Target, phage associated protein from Neisseria: MIHLNVHYCDEIIRHAENDKYSLIGIFPDICHIPTPQAILGRLCLSVSFSAEGMDIQTMKTGQIFLEIVRNDDVISALEIPSYDGSDTEENVSFMLHQTISGLPVSDNDRIYVRMTTHNHILSESRPLSFSWLPYHS

Starting minibinder, 89 residues: NEKQTTFARPLEDVKDGEILEVFDDDGNFVATLKPFKDGDTDKLIIDLRLIADYSKKDQEAIIRQIFEELKKQKKKFEPIIILNEINLN

Here is the predicted structure of the unmutated complex.
């Protein structure tokens, strides 16, 4: 089983004193933008991934990538190194805290995270959608 | 040639809550590693924010070498990776 979970937020604050962290300004499904084409100063992603059962073997034997995708374009990819070649691992877990600065977005864009191997998609997160609604001023 | 890393000291000598510095072969500070316990789970914060403007090739080399050091450890760490924007080109 593969679980891939993502929180999209304005900021991730790591606490120096206790190794805890805070997610500030979590988006549910939509990020509102002020113009039809905008540059987000910052978008933060808190990504949690776990694999268990037969899917651990895929993680150990394949070339696995964690990808951030905007629409149909991969804008960021992290290769997940084989952490343990052992045959007995019961689960594999990672966390990624990533900040993207100066992210160009347009109305109706969507961003999501996926895990892939050999161009096969293993798992996808829920998307964050970007929306502009014109108004007069 | 592939960018090389030097650890300020062996990871097995780092106590929970202490910070281990990682440098590249030019002496630049590239990462910190911080082991800690969360209940019964050993976790390792891998902070890579300093290499946000390195090439993709160099970022991958640094990450790979950190994971090679993790494989040497008797403890199994759950990694927490902290990145700023990875080079999109």
């Amino acid at each position: 089983m593969i679980h891939l979970n993502v929180h999209y937020c304005d900021e991730i604050i790591r606490h120096a004193e206790n190794d805890k962290y805070s997610l500030i300004g979590i988006f549910p499904d939509i990020c509102h933008i002020p113009t039809p084409q905008a540059i987000l100063g910052r978008l933060c992603l808190s990504v949690s991934f776990s694999a268990e059962g037969m899917d651990i073997q895929t993680m150990k034997t394949g070339q696995i990538f964690l990808e951030i995708v905007r629409n149909d374009d991969v804008i960021s990819a992290l290769e997940i190194p084989s952490y343990d070649g052992s045959d007995t691992e019961e689960n594999v877990s990672f966390m990624l805290h990533q900040t993207i600065s100066g992210l160009p977005v347009s109305d109706n864009d969507r961003i999501y995270v996926r895990m892939t191997t050999h161009n096969h998609i293993l798992s996808e997160s829920r998307p964050l959608s970007f929306s502009w609604l014109p108004y007069h001023s | 040639n592939e960018k090389q890393t030097t650890f300020a000291r062996p990871l097995e000598d780092v106590k929970d809550g202490e910070i281990l510095e990682v440098f590249d072969d030019d002496g630049n500070f590239v990462a910190t590693l911080k082991p800690f316990k969360d209940g019964d789970t050993d976790k390792l914060i891998i902070d890579l924010r300093l290499i946000a403007d390195y090439s993709k090739k160099d970022q991958e080399a640094i990450i790979r070498q950190i994971f090679e050091e993790l494989k040497k450890q008797k403890k199994k760490f759950e990694p927490i990776i902290i990145l700023n924007e990875i080079n999109l080109n």

The site centered on a target strand, where M95, H97 and T99 formed backbone hydrogen bonds with the binder's fifth strand and the loop after it. The binder's helix lay against target L78, P81 and Y83, and its third strand reached target D19. All structures and binding outcomes here were computed, and none was tested by experiment. Each mutant was compared with its parent, the best binder up to that point.

The binder carrying K76M was predicted to fall far short of the parent. Loop residue K76 had only grazed target Y83, E89 and N91, yet the mutant could not be placed reliably. Losing a positive charge near E89 may have mattered, but such light contacts did not explain so large a drop.

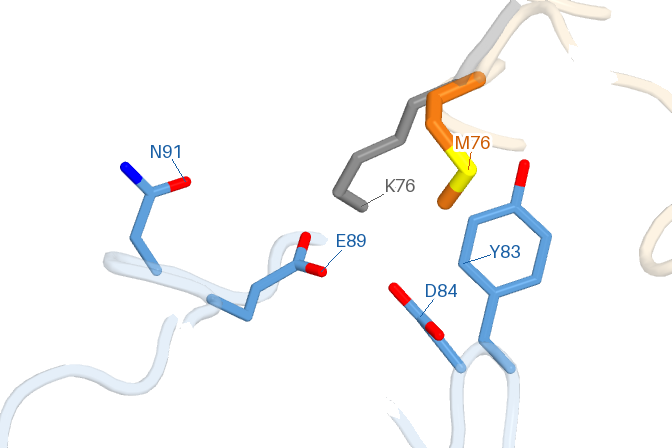
K76M laid onto the parent's pose near target Y83, E89 and N91, with the old side chain gray, the new one orange and target residues blue. The close-ups each come from a single predicted structure, whose polar contacts are dashed; the text counts only contacts that most of the models share.

For F67D, predicted affinity was far lower than the parent's. Helix residue F67 had rested against target P81 and Y83, and with aspartate no dependable binding mode emerged. A short, charged side chain was probably a poor partner for those rings.

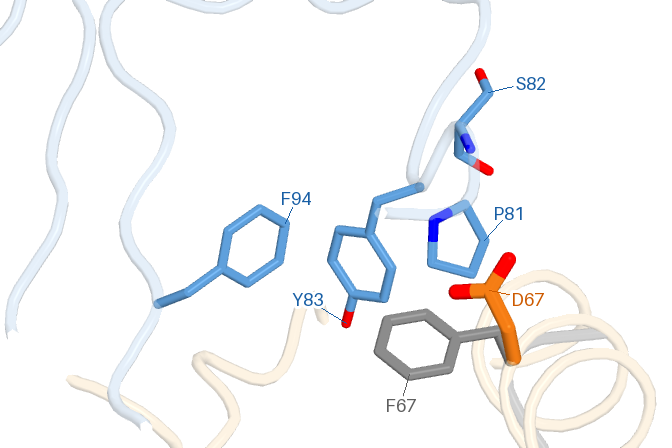
F67D laid onto the parent's pose near target P81, Y83 and F94.

L83W likely made a far poorer binder. Just past the fifth strand, binder L83 had packed against target L96 and Q98 while its backbone bonded to H97 and T99. The modeled complex became uncertain, suggesting that tryptophan was too bulky to fit beside the paired backbones.

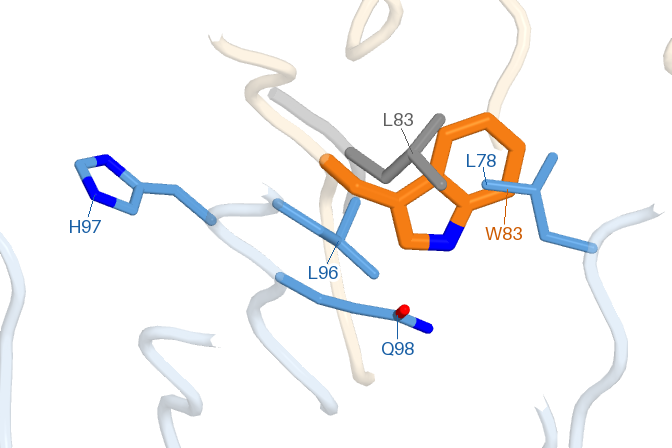
L83W laid onto the parent's pose near target L96, H97 and Q98.

After F36D, the binder was expected to bind more loosely. F36, on the third strand, had lain against target D19. Aspartate kept that contact but brought two negative charges together, a plausible cause of the loss. Backbone bonding to target T99 also moved from binder L83 and E85 to I86.

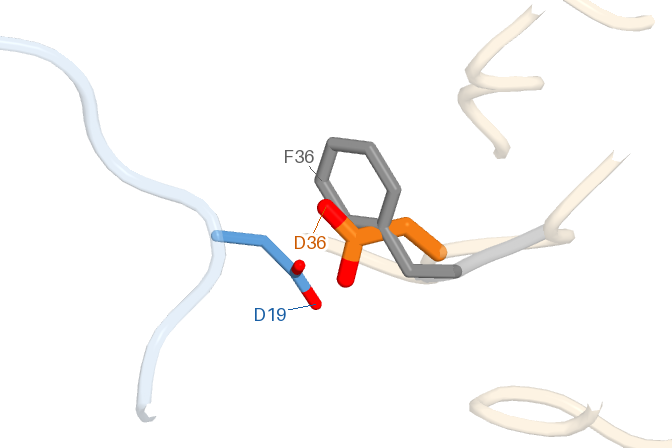
F36D beside target D19.

K34R with L83V was flagged for a large predicted affinity loss. On the third strand, R34 kept the salt bridge to target D19 and bonded to the backbone of A16, but sat near the positive R14. Binder V83 retained target H97 and Q98 while losing the L96 packing and the T99 backbone bond. Repulsion, reduced packing or both could have been responsible.

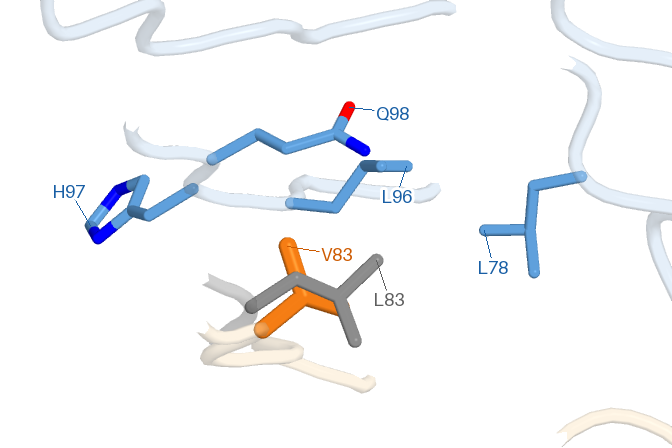
L83V among target L78, L96, H97 and Q98.

The mutant carrying F67M and L88E was computed to perform far below the parent. Binder F67 had contacted target P81 and Y83, and L88, in the terminal loop, had contacted target I75. No reliable pose remained. Removing the ring and placing a charge by a hydrophobic residue were both plausible costs, and they could not be separated.

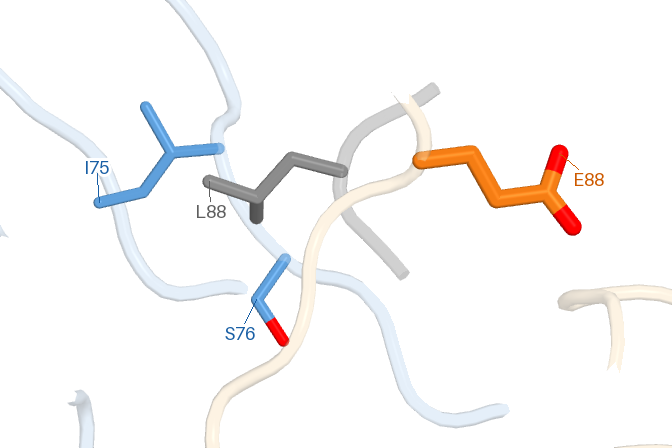
L88E laid onto the parent's pose near target I75 and S76.

For I80A with L88F, predicted affinity was higher, and this mutant became the parent. On the fifth strand, I80 had packed against target M95, whereas A80 bonded to its backbone. F88 kept the contact with target I75, spread over I100, G102, L103 and P104, and paired with the S101 backbone. The pose shifted, and binder P79 lost its hold on target F94 and M95. This comparison alone could not credit either mutation.

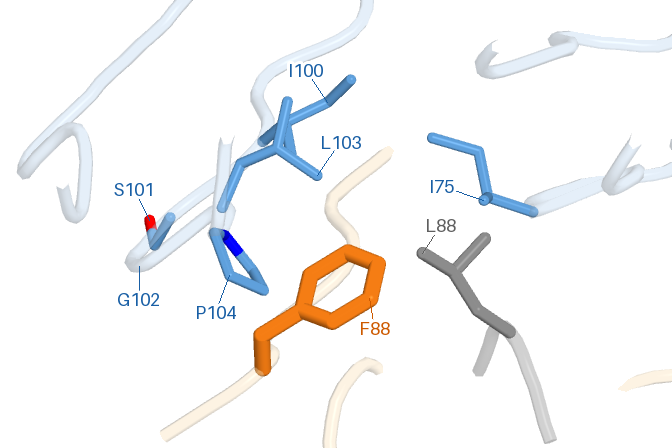
L88F near target I75, I100, L103 and P104, with the old binder laid onto the new pose.

N87Y was predicted to be on par with the parent and was not kept. Loop residue N87 had brushed target S101, and tyrosine packed against it. Binder I86 meanwhile traded target S76 and Q98 for I100, so gains and losses may have canceled.

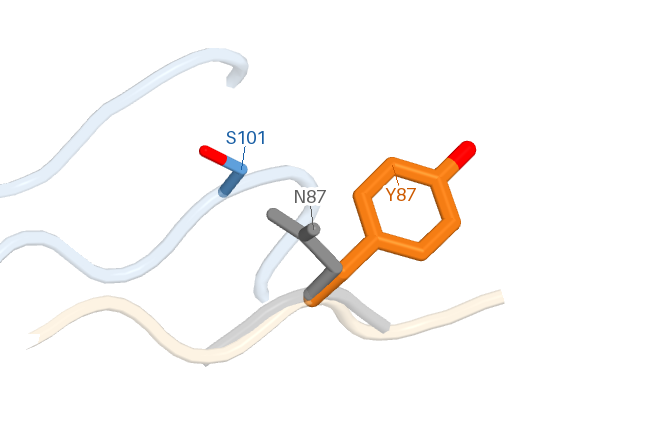
N87Y beside target S101.

After E85K, modeled binding was far weaker. Loop residue E85 had leaned on target T99 and hydrogen-bonded to S101, while lysine found no lasting partner. The pose shifted, and binder A80 lost its backbone bond to target M95. A lysine side chain cannot accept a hydrogen bond as glutamate does, which may have contributed.

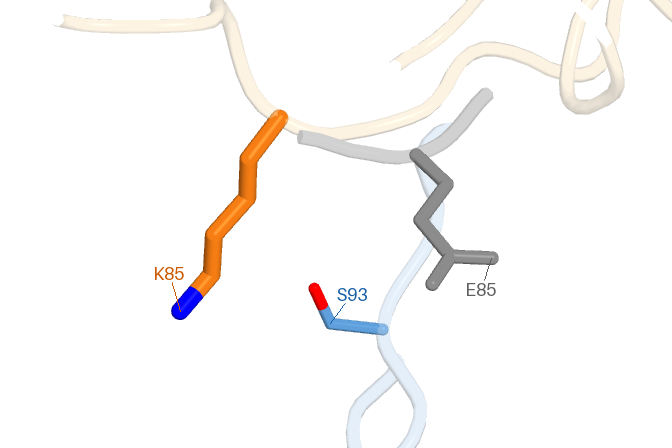
E85K with target S93, the old binder laid onto the new pose.

I86M registered as probably neutral for predicted affinity and was dropped. In the terminal loop, methionine kept the backbone bonds to target T99 and S101 and the contact with S76, exchanging Q98 for I100. Binder E85 lost its hydrogen bond to target S101 at no evident cost, so that bond alone seemed unlikely to explain E85K.

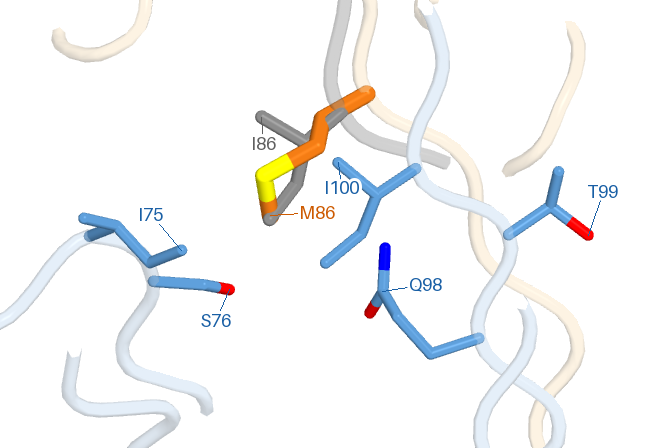
I86M among target S76, Q98, T99 and I100.

The binder carrying F88L outperformed the parent in predicted binding and replaced it. Leucine covered less of the target but kept I100, L103 and the S101 backbone bond, while binder I86 moved from target Q98 to I100. The ring's wider reach was apparently unnecessary. This mutant differed from the start only by I80A, which isolated that mutation as favorable, perhaps because a small side chain let the strand settle differently.

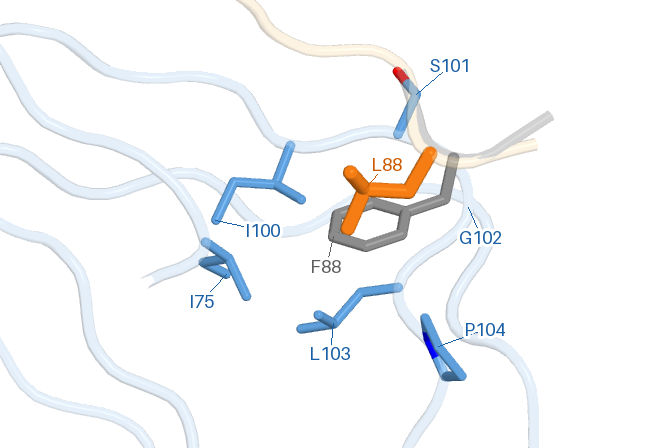
F88L near target I100, S101, L103 and P104.

For L44I, computed affinity was similar, and the parent stood. Neither side chain at this fourth-strand position made sustained contact with the target, consistent with a neutral exchange of isomers.

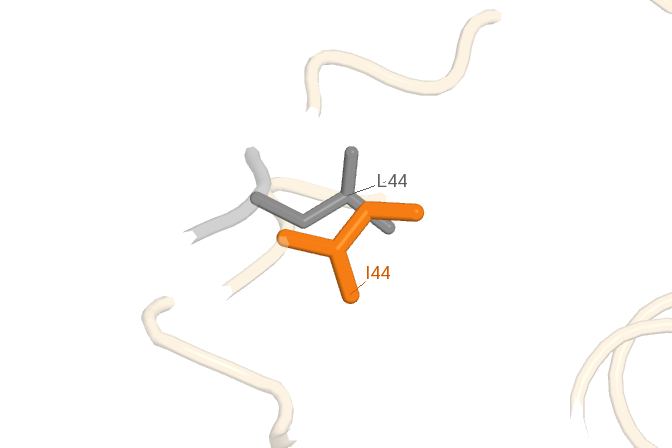
L44I, with no target residue close enough to draw.

I81Y was expected to bind about as well as the parent and was set aside. On the fifth strand, I81 had only skimmed target R14, M95 and H97. Tyrosine packed against these and Y21 and hydrogen-bonded to the backbone of target D19. The contacts did not explain why this brought no gain.

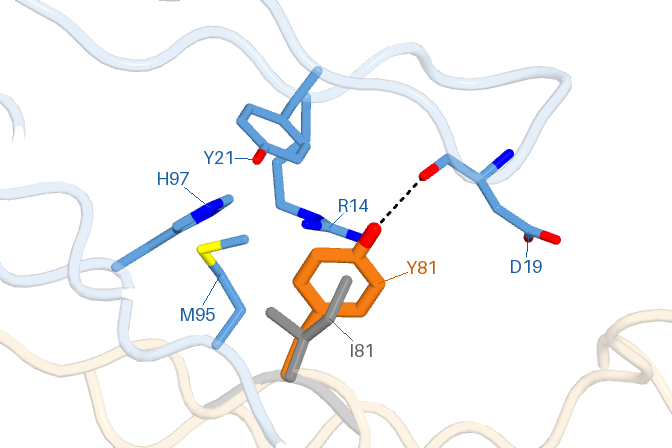
I81Y among target R14, D19, Y21, M95 and H97.

After P79R, the binder was predicted to bind as before, and proline stayed. In this parent, fifth-strand P79 lay only loosely by target P81, S93 and F94, and arginine just reached S93. There seemed to be little packing to lose.

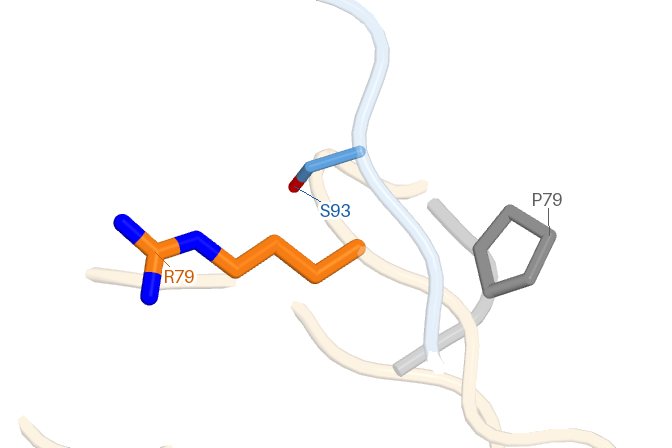
P79R near target S93, with the old binder laid onto the new pose.

N84P was flagged for a predicted affinity gain and carried forward. Loop residue N84 had made backbone bonds to target H97 and T99 and had both packed against and bonded to Q98. Proline made only a backbone hydrogen bond to Q98. Along the strand, binder E78 and P79 engaged target S93 and F94, while binder A80 gave up its bond to target M95. Proline restricts the backbone and has no amide hydrogen to donate, so it may have favored a better alignment of the whole segment.

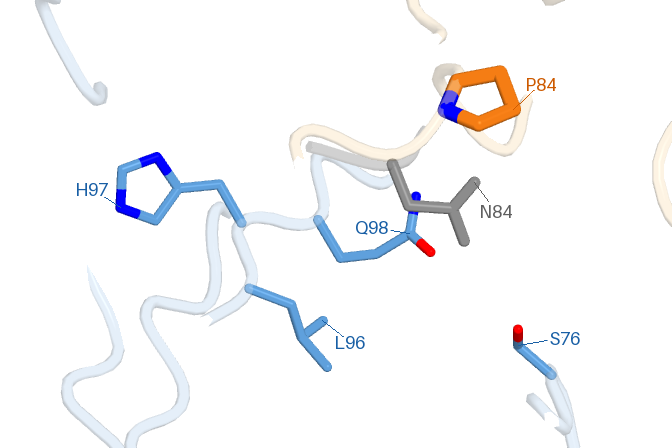
N84P near target L96, H97 and Q98.

The mutant carrying P79I and L88F matched the parent in modeled binding and was not adopted. I79 retained the contacts with target F94 and M95 and added Y83. F88 again extended to target I75, G102 and P104. The extra hydrophobic contact brought no apparent net benefit.

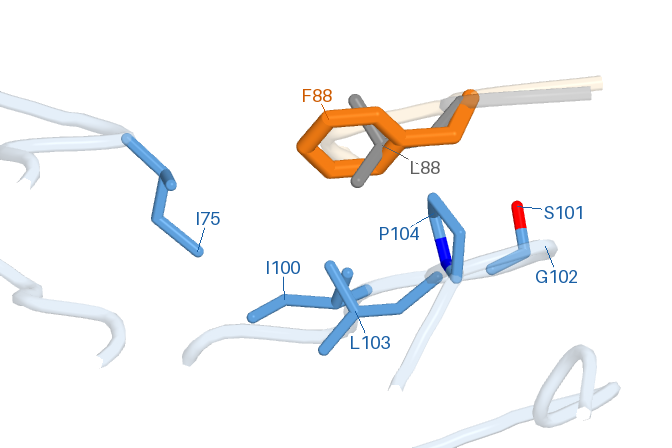
L88F among target I75, I100, G102, L103 and P104.

For F23Y with D40E, predicted affinity was similar, and neither was retained. Binder positions 23, on the second strand, and 40, in a loop, had no persistent target contact before or after these conservative changes.

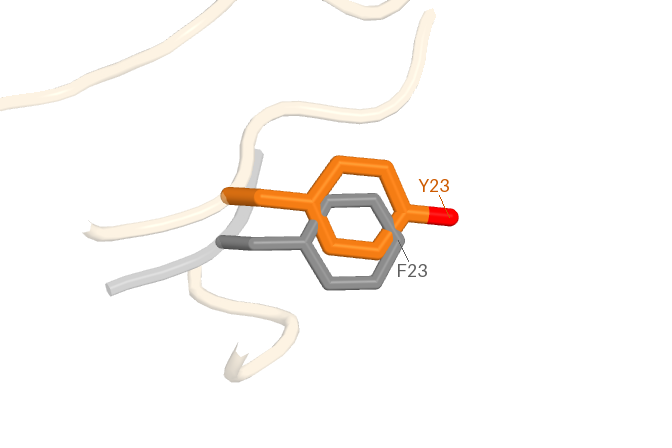
F23Y, with no target residue near enough to show.

E78D was computed to be level with the parent, which stayed in place. Fifth-strand E78 had packed against and hydrogen-bonded to target S93, which the shorter aspartate scarcely reached. Either that interaction mattered little, or new contacts from the binder's helix to target Y83 and F94 compensated.

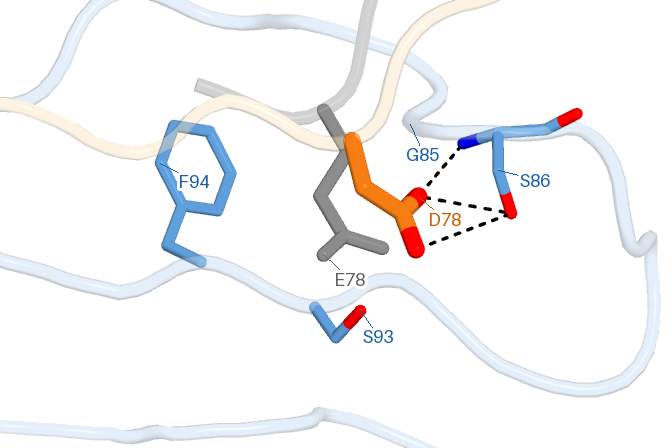
E78D near target S86, S93 and F94.

After P79I alone, expected binding was about unchanged, and the parent was kept. Isoleucine preserved the packing against target F94 and the backbone bond to M95, suggesting that either nonpolar side chain could serve in this strand position.

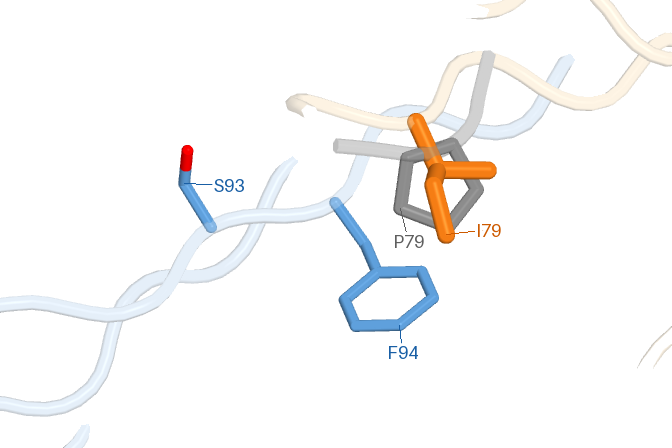
P79I beside target S93 and F94.

The best design overall carried I80A and N84P and was predicted to bind far better than the start: NEKQTTFARPLEDVKDGEILEVFDDDGNFVATLKPFKDGDTDKLIIDLRLIADYSKKDQEAIIRQIFEELKKQKKKFEPAIILPEINLN

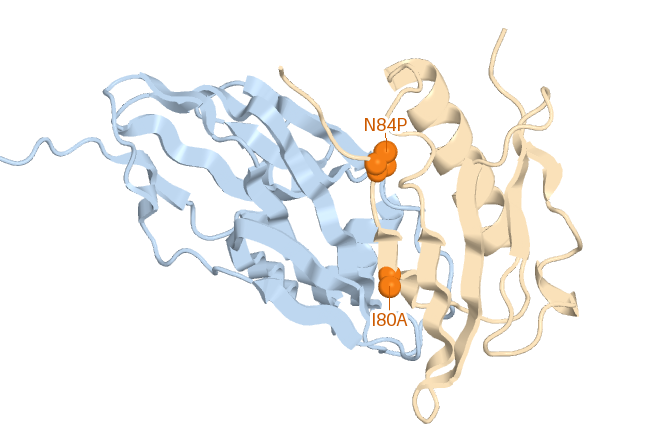
The final complex, with the target pale blue, the binder pale orange and the side chains that differ from the start as orange spheres.

The predictions favored a binder whose residues 79 to 88 ran along the target strand, pairing with the backbone at M95, H97, T99 and S101. Within that binder segment, they preferred a small alanine at 80 and proline at 84. Leucine at 83 suited target L96 and Q98, glutamate at 85 suited T99 and S101, and medium-sized hydrophobic residues at 86 and 88 suited the surface around I100 and L103. Outside the segment, the best design kept binder F67 against target P81, and binder K34 and F36 at target D19.

The predictions disfavored aspartate at binder 36 or 67, tryptophan at 83, lysine at 85 and methionine at 76, as well as the pairs K34R with L83V and F67M with L88E. Binder positions 78, 79, 81 and 87 tolerated the replacements tried, but larger side chains that touched more of the target did not by themselves improve predicted binding.